Scientist: The target is an HTH lysR-type domain-containing protein from an unclassified Mesorhizobium. The site spans helices and adjoining loops, and the binder is an antibody Fv, with heavy (HC) and light (LC) chains each numbered sequentially.

Target: MIGPALDIDTVRAFVLVADLRSFTRAAEAMETSQAAVSLKLKRLEERLDCRLLERTPRQVRLSGHGGVFLGRAATA

Starting binder: VH: QVQLVQSGAEVRKPGASVKVSCKASGDTSDLPVASWVRQAPGQGLEWMGGIIEYYGIINYAQAFQGRVTITANESTSTAYMELSSLRSEDTAIYYCARLKDDIDALAYWGAGTLVTVSS VL: DIQMTQSPSTLSASIGDRVTITCRASEGVSNYLAWYQQKPGKAPKLLIYKASTLQSGAPSRFSGSGSGTDFTLTISSLQPDDFATYYCQQNFGSSWTFGGGTKLEIK

Predicted starting complex, target first:
Amino acid sequence: MIGPALDIDTVRAFVLVADLRSFTRAAEAMETSQAAVSLKLKRLEERLDCRLLERTPRQVRLSGHGGVFLGRAATA
Amino acid sequence: QVQLVQSGAEVRKPGASVKVSCKASGDTSDLPVASWVRQAPGQGLEWMGGIIEYYGIINYAQAFQGRVTITANESTSTAYMELSSLRSEDTAIYYCARLKDDIDALAYWGAGTLVTVSS
Amino acid sequence: DIQMTQSPSTLSASIGDRVTITCRASEGVSNYLAWYQQKPGKAPKLLIYKASTLQSGAPSRFSGSGSGTDFTLTISSLQPDDFATYYCQQNFGSSWTFGGGTKLEIK
């Protein structure tokens, strides 16, 4: 599990998915798979007990909690 | 231990559709991707597509784009594959398989579902 | 879709032989390459993941190597249980692909 602070790869994965609006492009930027990125973000949301990203058929969207978390991740 | 249980064998006529189910028993929290792989008689394995269930991200092999629909019900741990506009060449065993996150490969496989398309 | 070219398509060998099967990707897949074993009438079974990591429960005589585009599965000393068909598979792209398979037969 993530230690006292969040794992940097997990934070980077979230910031990339949020900025690029794409799991595929985030995975490419991290040189990993879509599945790996998706799992990092799922575990992040489970740890935080809230949704940061909304599931829609057509796009990746931030939730309200996602917007707040993005702001905090960008200043760290 | 996880087991993948697939729905039973199907017979269809050309032009019809078929929907195969795959239910995972046990804890699937570390099995983020369900995939469908088919194998025609005497032929190799052919990846059809997969779904990253938590986010609903679906990818299809180019050869099946437009004919295959993959869905999942996360609350029942069940994935589905529907293949439309069936042809005799679609006669095959259809496997479901799940990727395990720390392995990043298809570690769990169902026993397969035979779909026969007869004219 | 990334093409996976596997060779040979058929290989005849004797118990005790060292066997090498190769797989080539049409573009780089890093180490996102797996090897599966399949026996007649059975589902495939994962042997090697991340190019070179042996799956739990797989015999130590199996090994994998390579990265990028060129990959090799090696069986150091062939056993009776190893006569099967072997497939490589890349999962780097959003669309995955299997190699054409290698049928390993008794010589």

Colleague: Every structure and outcome here is a computed prediction, not an assay measurement. At the start, CDR-H2 covers target Phe23 and the helix face from Gln34 to Glu45, CDR-H3 reaches Leu39 and Arg43, and CDR-L1 meets the loop at Thr32 and Ser33. Each candidate is compared with its parent, the best design so far.

Scientist: What does HC N59E do in CDR-H2?

Colleague: Computed binding goes down. HC Asn59 hydrogen-bonds to target Gln34, and a longer, charged glutamate may suit that spot poorly. The candidate has no reliable pose to confirm this.

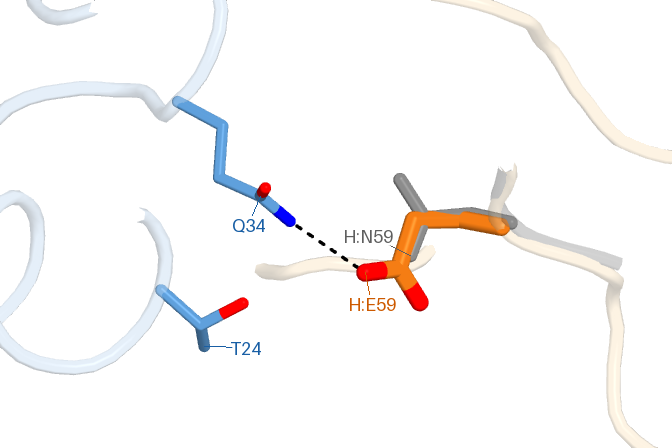
HC N59E near target Thr24 and Gln34, with the old side chain gray, the new one orange and target residues blue. Each close-up shows one of several predicted models, with close polar atoms joined by dashes; the discussion ignores those that don't recur across predictions.

Scientist: And LC Y32N, in CDR-L1?

Colleague: It is far more likely to bind, by the model, and becomes the parent. The tyrosine hydrogen-bonds to target Thr32 and lies against Thr32 and Ser33. Asparagine still touches Thr32 but bonds to the target's Glu31 backbone. In CDR-L3, LC Phe92 gains contact with target Glu28, and LC Gly93 forms backbone hydrogen bonds with target Thr32 and Gln34. The smaller side chain probably lets the two backbones meet.

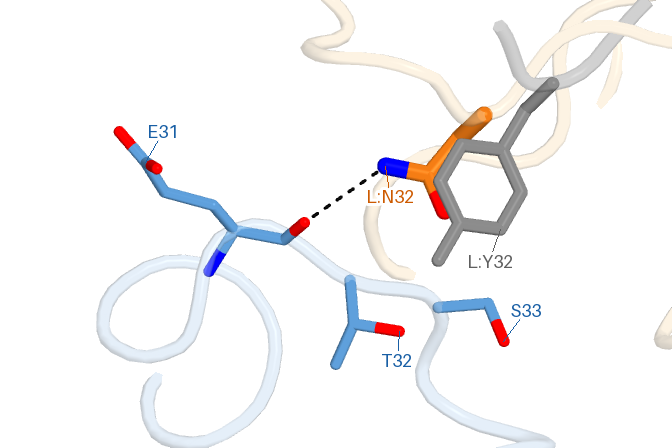
LC Y32N beside target Glu31, Thr32 and Ser33.

Scientist: What about LC N32H together with LC S94L in CDR-L3?

Colleague: The pair underperforms badly in silico. Histidine touches target Thr32 and Ser33 but lacks the Glu31 bond. Leucine keeps serine's contact with target Thr24 and Gln34 but cannot replace its hydrogen bond to Thr24. The bonds from LC Gly93 to target Thr32 and HC Asp104 to target Ser33 also go. Either mutation could be responsible.

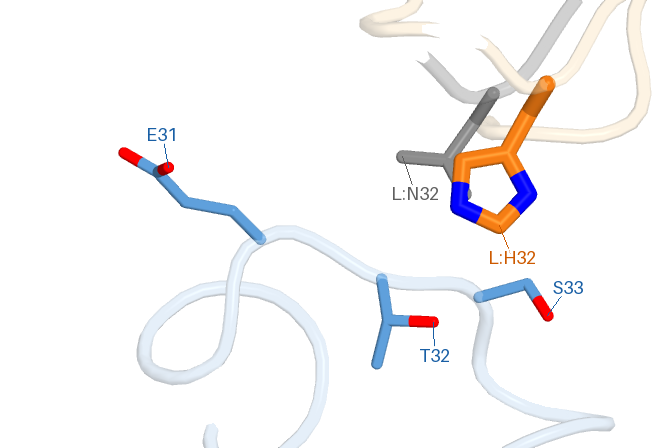
LC N32H with target Glu31, Thr32 and Ser33.

Scientist: How does LC G93N fare?

Colleague: It is predicted to weaken binding greatly. Asparagine keeps both backbone bonds and adds contact with target Glu28, while neighbouring LC Ser94 loses its hydrogen bond and packing with target Thr24. Those changes alone may not explain so large a drop.

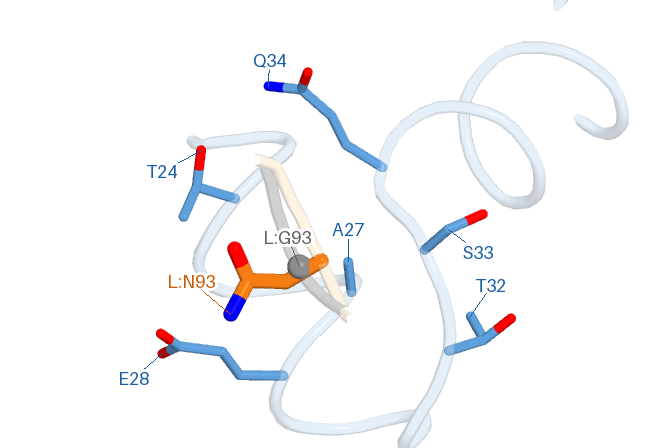
LC G93N among target Thr24, Glu28, Thr32 and Gln34.

Scientist: Suppose HC I57R in CDR-H2 comes with HC D104K in CDR-H3?

Colleague: Computed binding falls steeply. In the parent, HC Ile57 rests on target Phe23 and HC Asp104 bonds to target Ser33. No dependable pose emerges for the candidate. Two long, positive side chains may be poor replacements at a site already bearing lysine and arginines, but their effects cannot be separated.

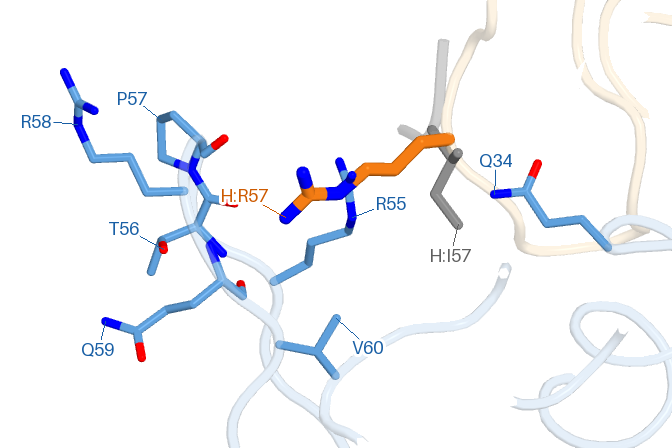
HC I57R laid onto the parent's pose, near target Gln34, Arg55, Pro57 and Arg58.

Scientist: What happens with HC Y54E, in CDR-H2?

Colleague: It is less likely to bind, by the model. Tyrosine lies against target Lys42 and Arg51 and hydrogen-bonds to Glu45 and Arg51. Glutamate keeps the Lys42 contact and gains a salt bridge and backbone bond to target Arg55, but sits close to Glu45. Repulsion between the acids, plus the lost bonds, plausibly outweighs the gain.

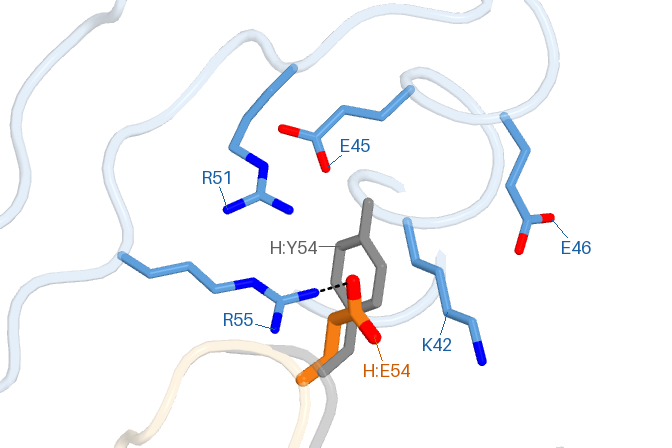
HC Y54E with target Lys42, Glu45, Arg51 and Arg55.

Scientist: And LC N32Y with LC F92Y?

Colleague: That candidate underperforms by a wide margin in silico. LC Tyr32 resumes its original contacts in place of the bond to target Glu31, and the ring at LC 92 shifts from target Glu28 and Glu31 to Glu31 and Thr32. Both LC Gly93 backbone bonds disappear, as does the HC Asp104 bond to target Ser33. This fits tyrosine at LC 32 holding the loops apart, though F92Y may contribute.

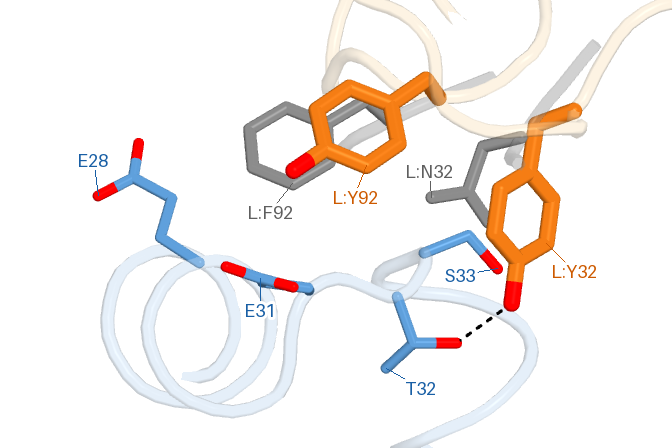
LC N32Y and LC F92Y with target Glu28, Glu31, Thr32 and Ser33.

Scientist: What does LC S30L do in CDR-L1?

Colleague: Computed binding drops sharply. Serine only grazes target Glu31, whereas leucine packs against it. LC Asn32 then loses its hold on target Glu31 and Thr32, and LC Phe92 loses Glu31 too. The added bulk seems to displace more useful neighbours.

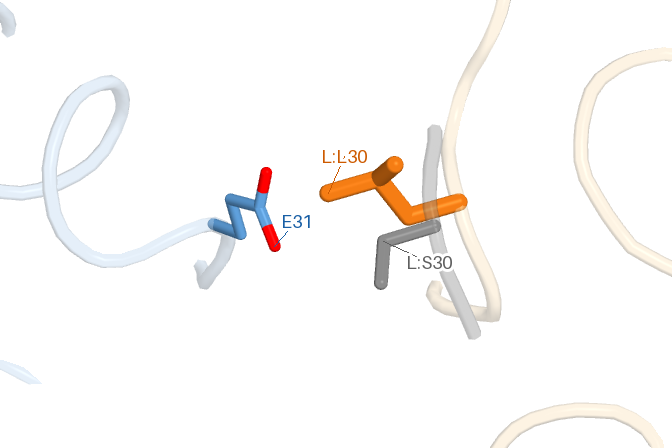
LC S30L beside target Glu31.

Scientist: How about LC G93D?

Colleague: By the model, it is much less likely to bind. Glycine's two backbone bonds give way to no stable contact, LC Asn32 loses its bond to target Glu31, and LC Ser94 leaves target Thr24. A negative charge is probably unwelcome near target Glu28.

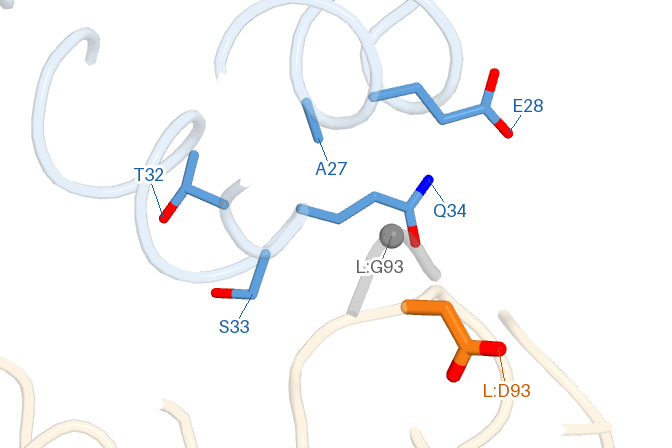
LC G93D near target Ala27, Glu28, Thr32 and Gln34.

Scientist: And LC F92Y combined with LC G93I?

Colleague: Computed binding is about level, so the parent stays. LC Tyr92 again trades target Glu28 for Thr32. Isoleucine preserves the backbone bonds and packs against target Thr24 and Glu28, perhaps offsetting LC Ser94's lost contacts with Thr24. Glycine is evidently not the only residue that fits.

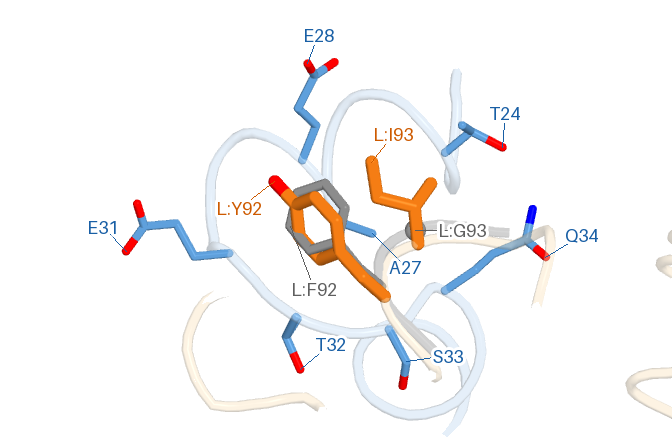
LC G93I and LC F92Y with target Thr24, Glu28, Glu31, Thr32 and Gln34.

Scientist: What comes of HC Y55F in CDR-H2 with HC D101E in CDR-H3?

Colleague: They are predicted to strengthen binding, and both carry forward. Phenylalanine gives up tyrosine's hydrogen bond to target Glu45 but still packs against Phe23, Ser38, Leu41, Glu45 and Leu53, adding Lys42 and Arg55. That partly hydrophobic pocket may prefer a plain ring. HC Glu101 keeps aspartate's contact with target Leu39 and salt bridge to Arg43. Neither mutation can be credited alone.

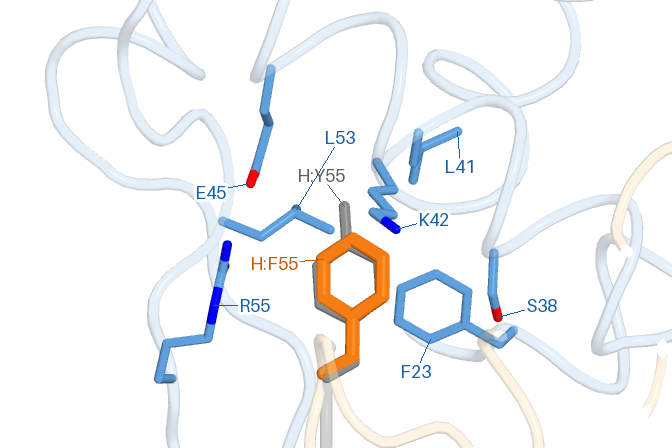
HC Y55F among target Phe23, Leu41, Lys42, Glu45, Leu53 and Arg55.

Scientist: Then what about HC F55I?

Colleague: It underperforms heavily in silico. Isoleucine retains target Phe23, Ser38 and Arg55 but loses Leu41, Lys42, Glu45 and Leu53. Being hydrophobic appears insufficient without the ring's reach and broad face.

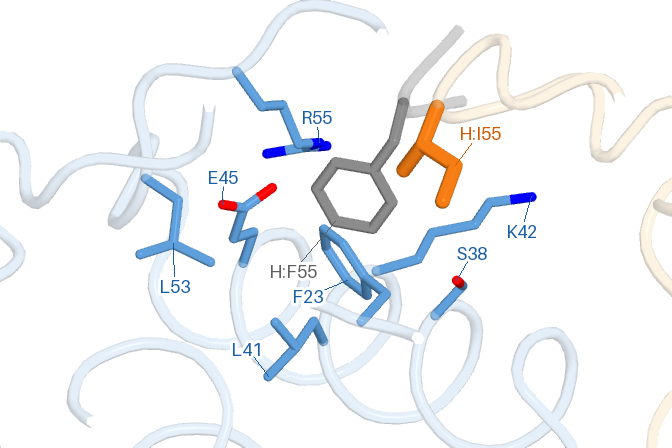
HC F55I among target Phe23, Ser38, Leu41, Leu53 and Arg55.

Scientist: How does HC I52Y in CDR-H2 do alongside LC F92Y?

Colleague: Computed binding declines. HC Tyr52 adds target Ala35 to isoleucine's contacts with Gln34 and Ser38, and LC Tyr92 moves from target Glu28 to Thr32. Although HC Tyr54 also gains contacts, LC Asn32 loses target Glu31 and Thr32, and LC Gly93 loses its Thr32 bond. Those losses may dominate, whichever mutation causes them.

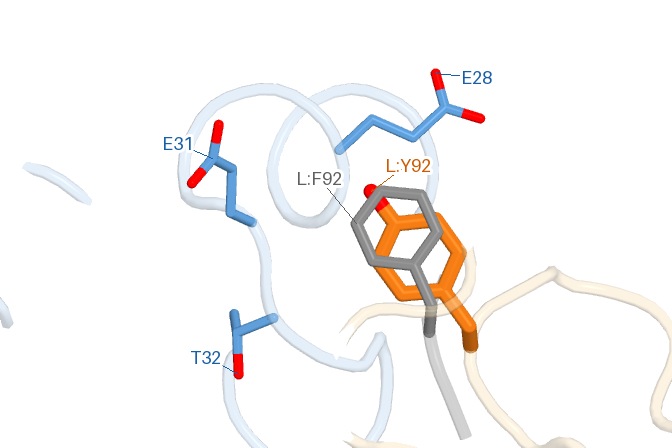
LC F92Y with target Glu28, Glu31 and Thr32.

Scientist: And HC L99V in CDR-H3 with LC G93L?

Colleague: The candidate roughly matches the parent in silico and is not kept. HC Leu99 only brushes target Ala35, so little seems lost when valine makes no lasting contact. LC Leu93 keeps both backbone bonds and meets target Ala27 and Glu28, possibly balancing losses such as the LC Ser94 bond to target Thr24.

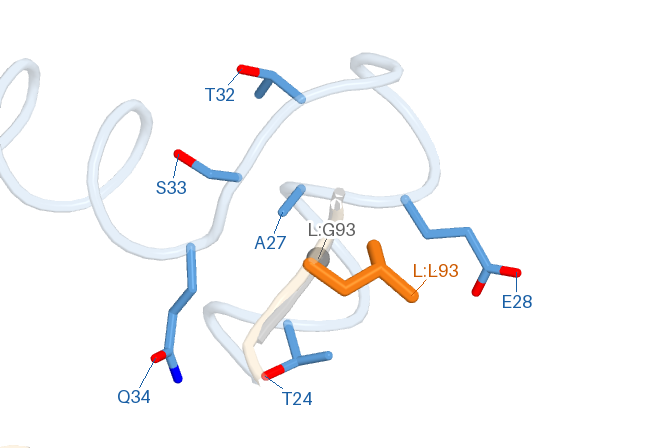
LC G93L with target Thr24, Ala27, Glu28, Thr32 and Gln34.

Scientist: What does LC N32T do?

Colleague: Predicted binding hardly changes, and asparagine stays. Threonine touches target Thr32 without bonding to the Glu31 backbone, but LC Ser30 picks up that bond, which may compensate.

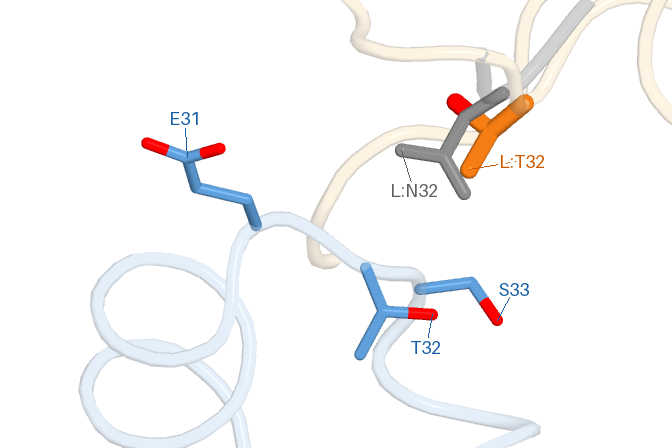
LC N32T beside target Glu31, Thr32 and Ser33.

Scientist: And HC P32L, in CDR-H1?

Colleague: It outperforms the parent in silico and is kept. Proline touches target Leu39, while leucine spans Ala35 and Leu39, a nonpolar pair one helical turn apart. New salt bridges join HC Glu101 to target Lys42 and HC Asp102 to target Arg43, and the HC Tyr54 backbone bonds to target Arg55. Fuller packing may help seat the neighbouring loops.

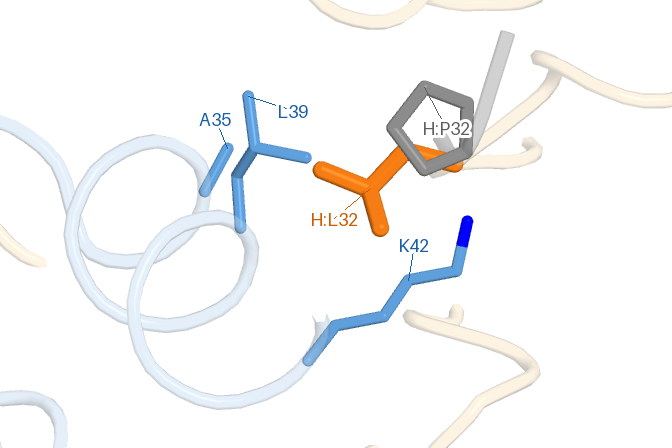
HC P32L with target Ala35, Leu39 and Lys42.

Scientist: Which design is best overall?

Colleague: The one carrying LC Y32N with HC P32L, Y55F and D101E. By the model, it is far more likely to bind than the start, and its interface is predicted with confidence.

Final binder: VH: QVQLVQSGAEVRKPGASVKVSCKASGDTSDLLVASWVRQAPGQGLEWMGGIIEYFGIINYAQAFQGRVTITANESTSTAYMELSSLRSEDTAIYYCARLKEDIDALAYWGAGTLVTVSS VL: DIQMTQSPSTLSASIGDRVTITCRASEGVSNNLAWYQQKPGKAPKLLIYKASTLQSGAPSRFSGSGSGTDFTLTISSLQPDDFATYYCQQNFGSSWTFGGGTKLEIK

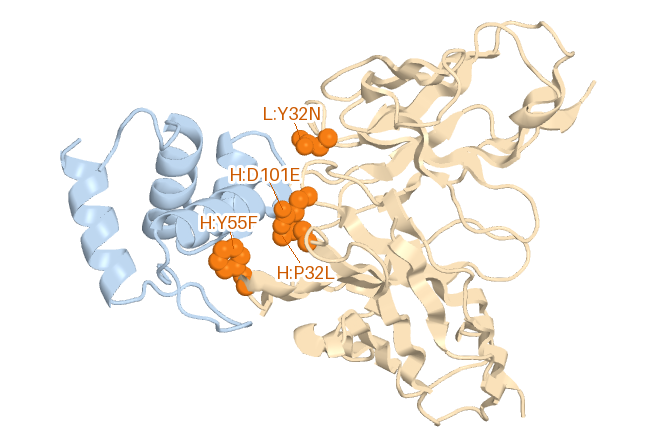
The whole final complex, with the target pale blue, the binder pale orange and side chains that differ from the start as orange spheres.

Scientist: So what does this target want from a binder?

Colleague: On the light chain, the predictions favor a small polar residue at LC 32, asparagine or threonine, with LC 93 bonding backbone to backbone with target Thr32 and Gln34. Glycine serves there, and isoleucine or leucine is tolerated in the pairs tried. LC Phe92 and Ser94 add contacts on either side.

On the heavy chain, they favor an aromatic ring at HC 55 against target Phe23, Leu41 and Leu53, and leucine at HC 32 over target Ala35 and Leu39. Acids at HC 101 and 102 face target Lys42 and Arg43. HC Ile52 and Ile57 supply packing, while HC Tyr54, Asn59 and Asp104 supply hydrogen bonds.

They disfavor glutamate at HC 54 or 59, isoleucine at HC 55, paired positive charges at HC 57 and 104, bulk at LC 30 or 32, and asparagine or aspartate at LC 93. An added contact tends not to improve computed binding when it costs the hydrogen bonds around it.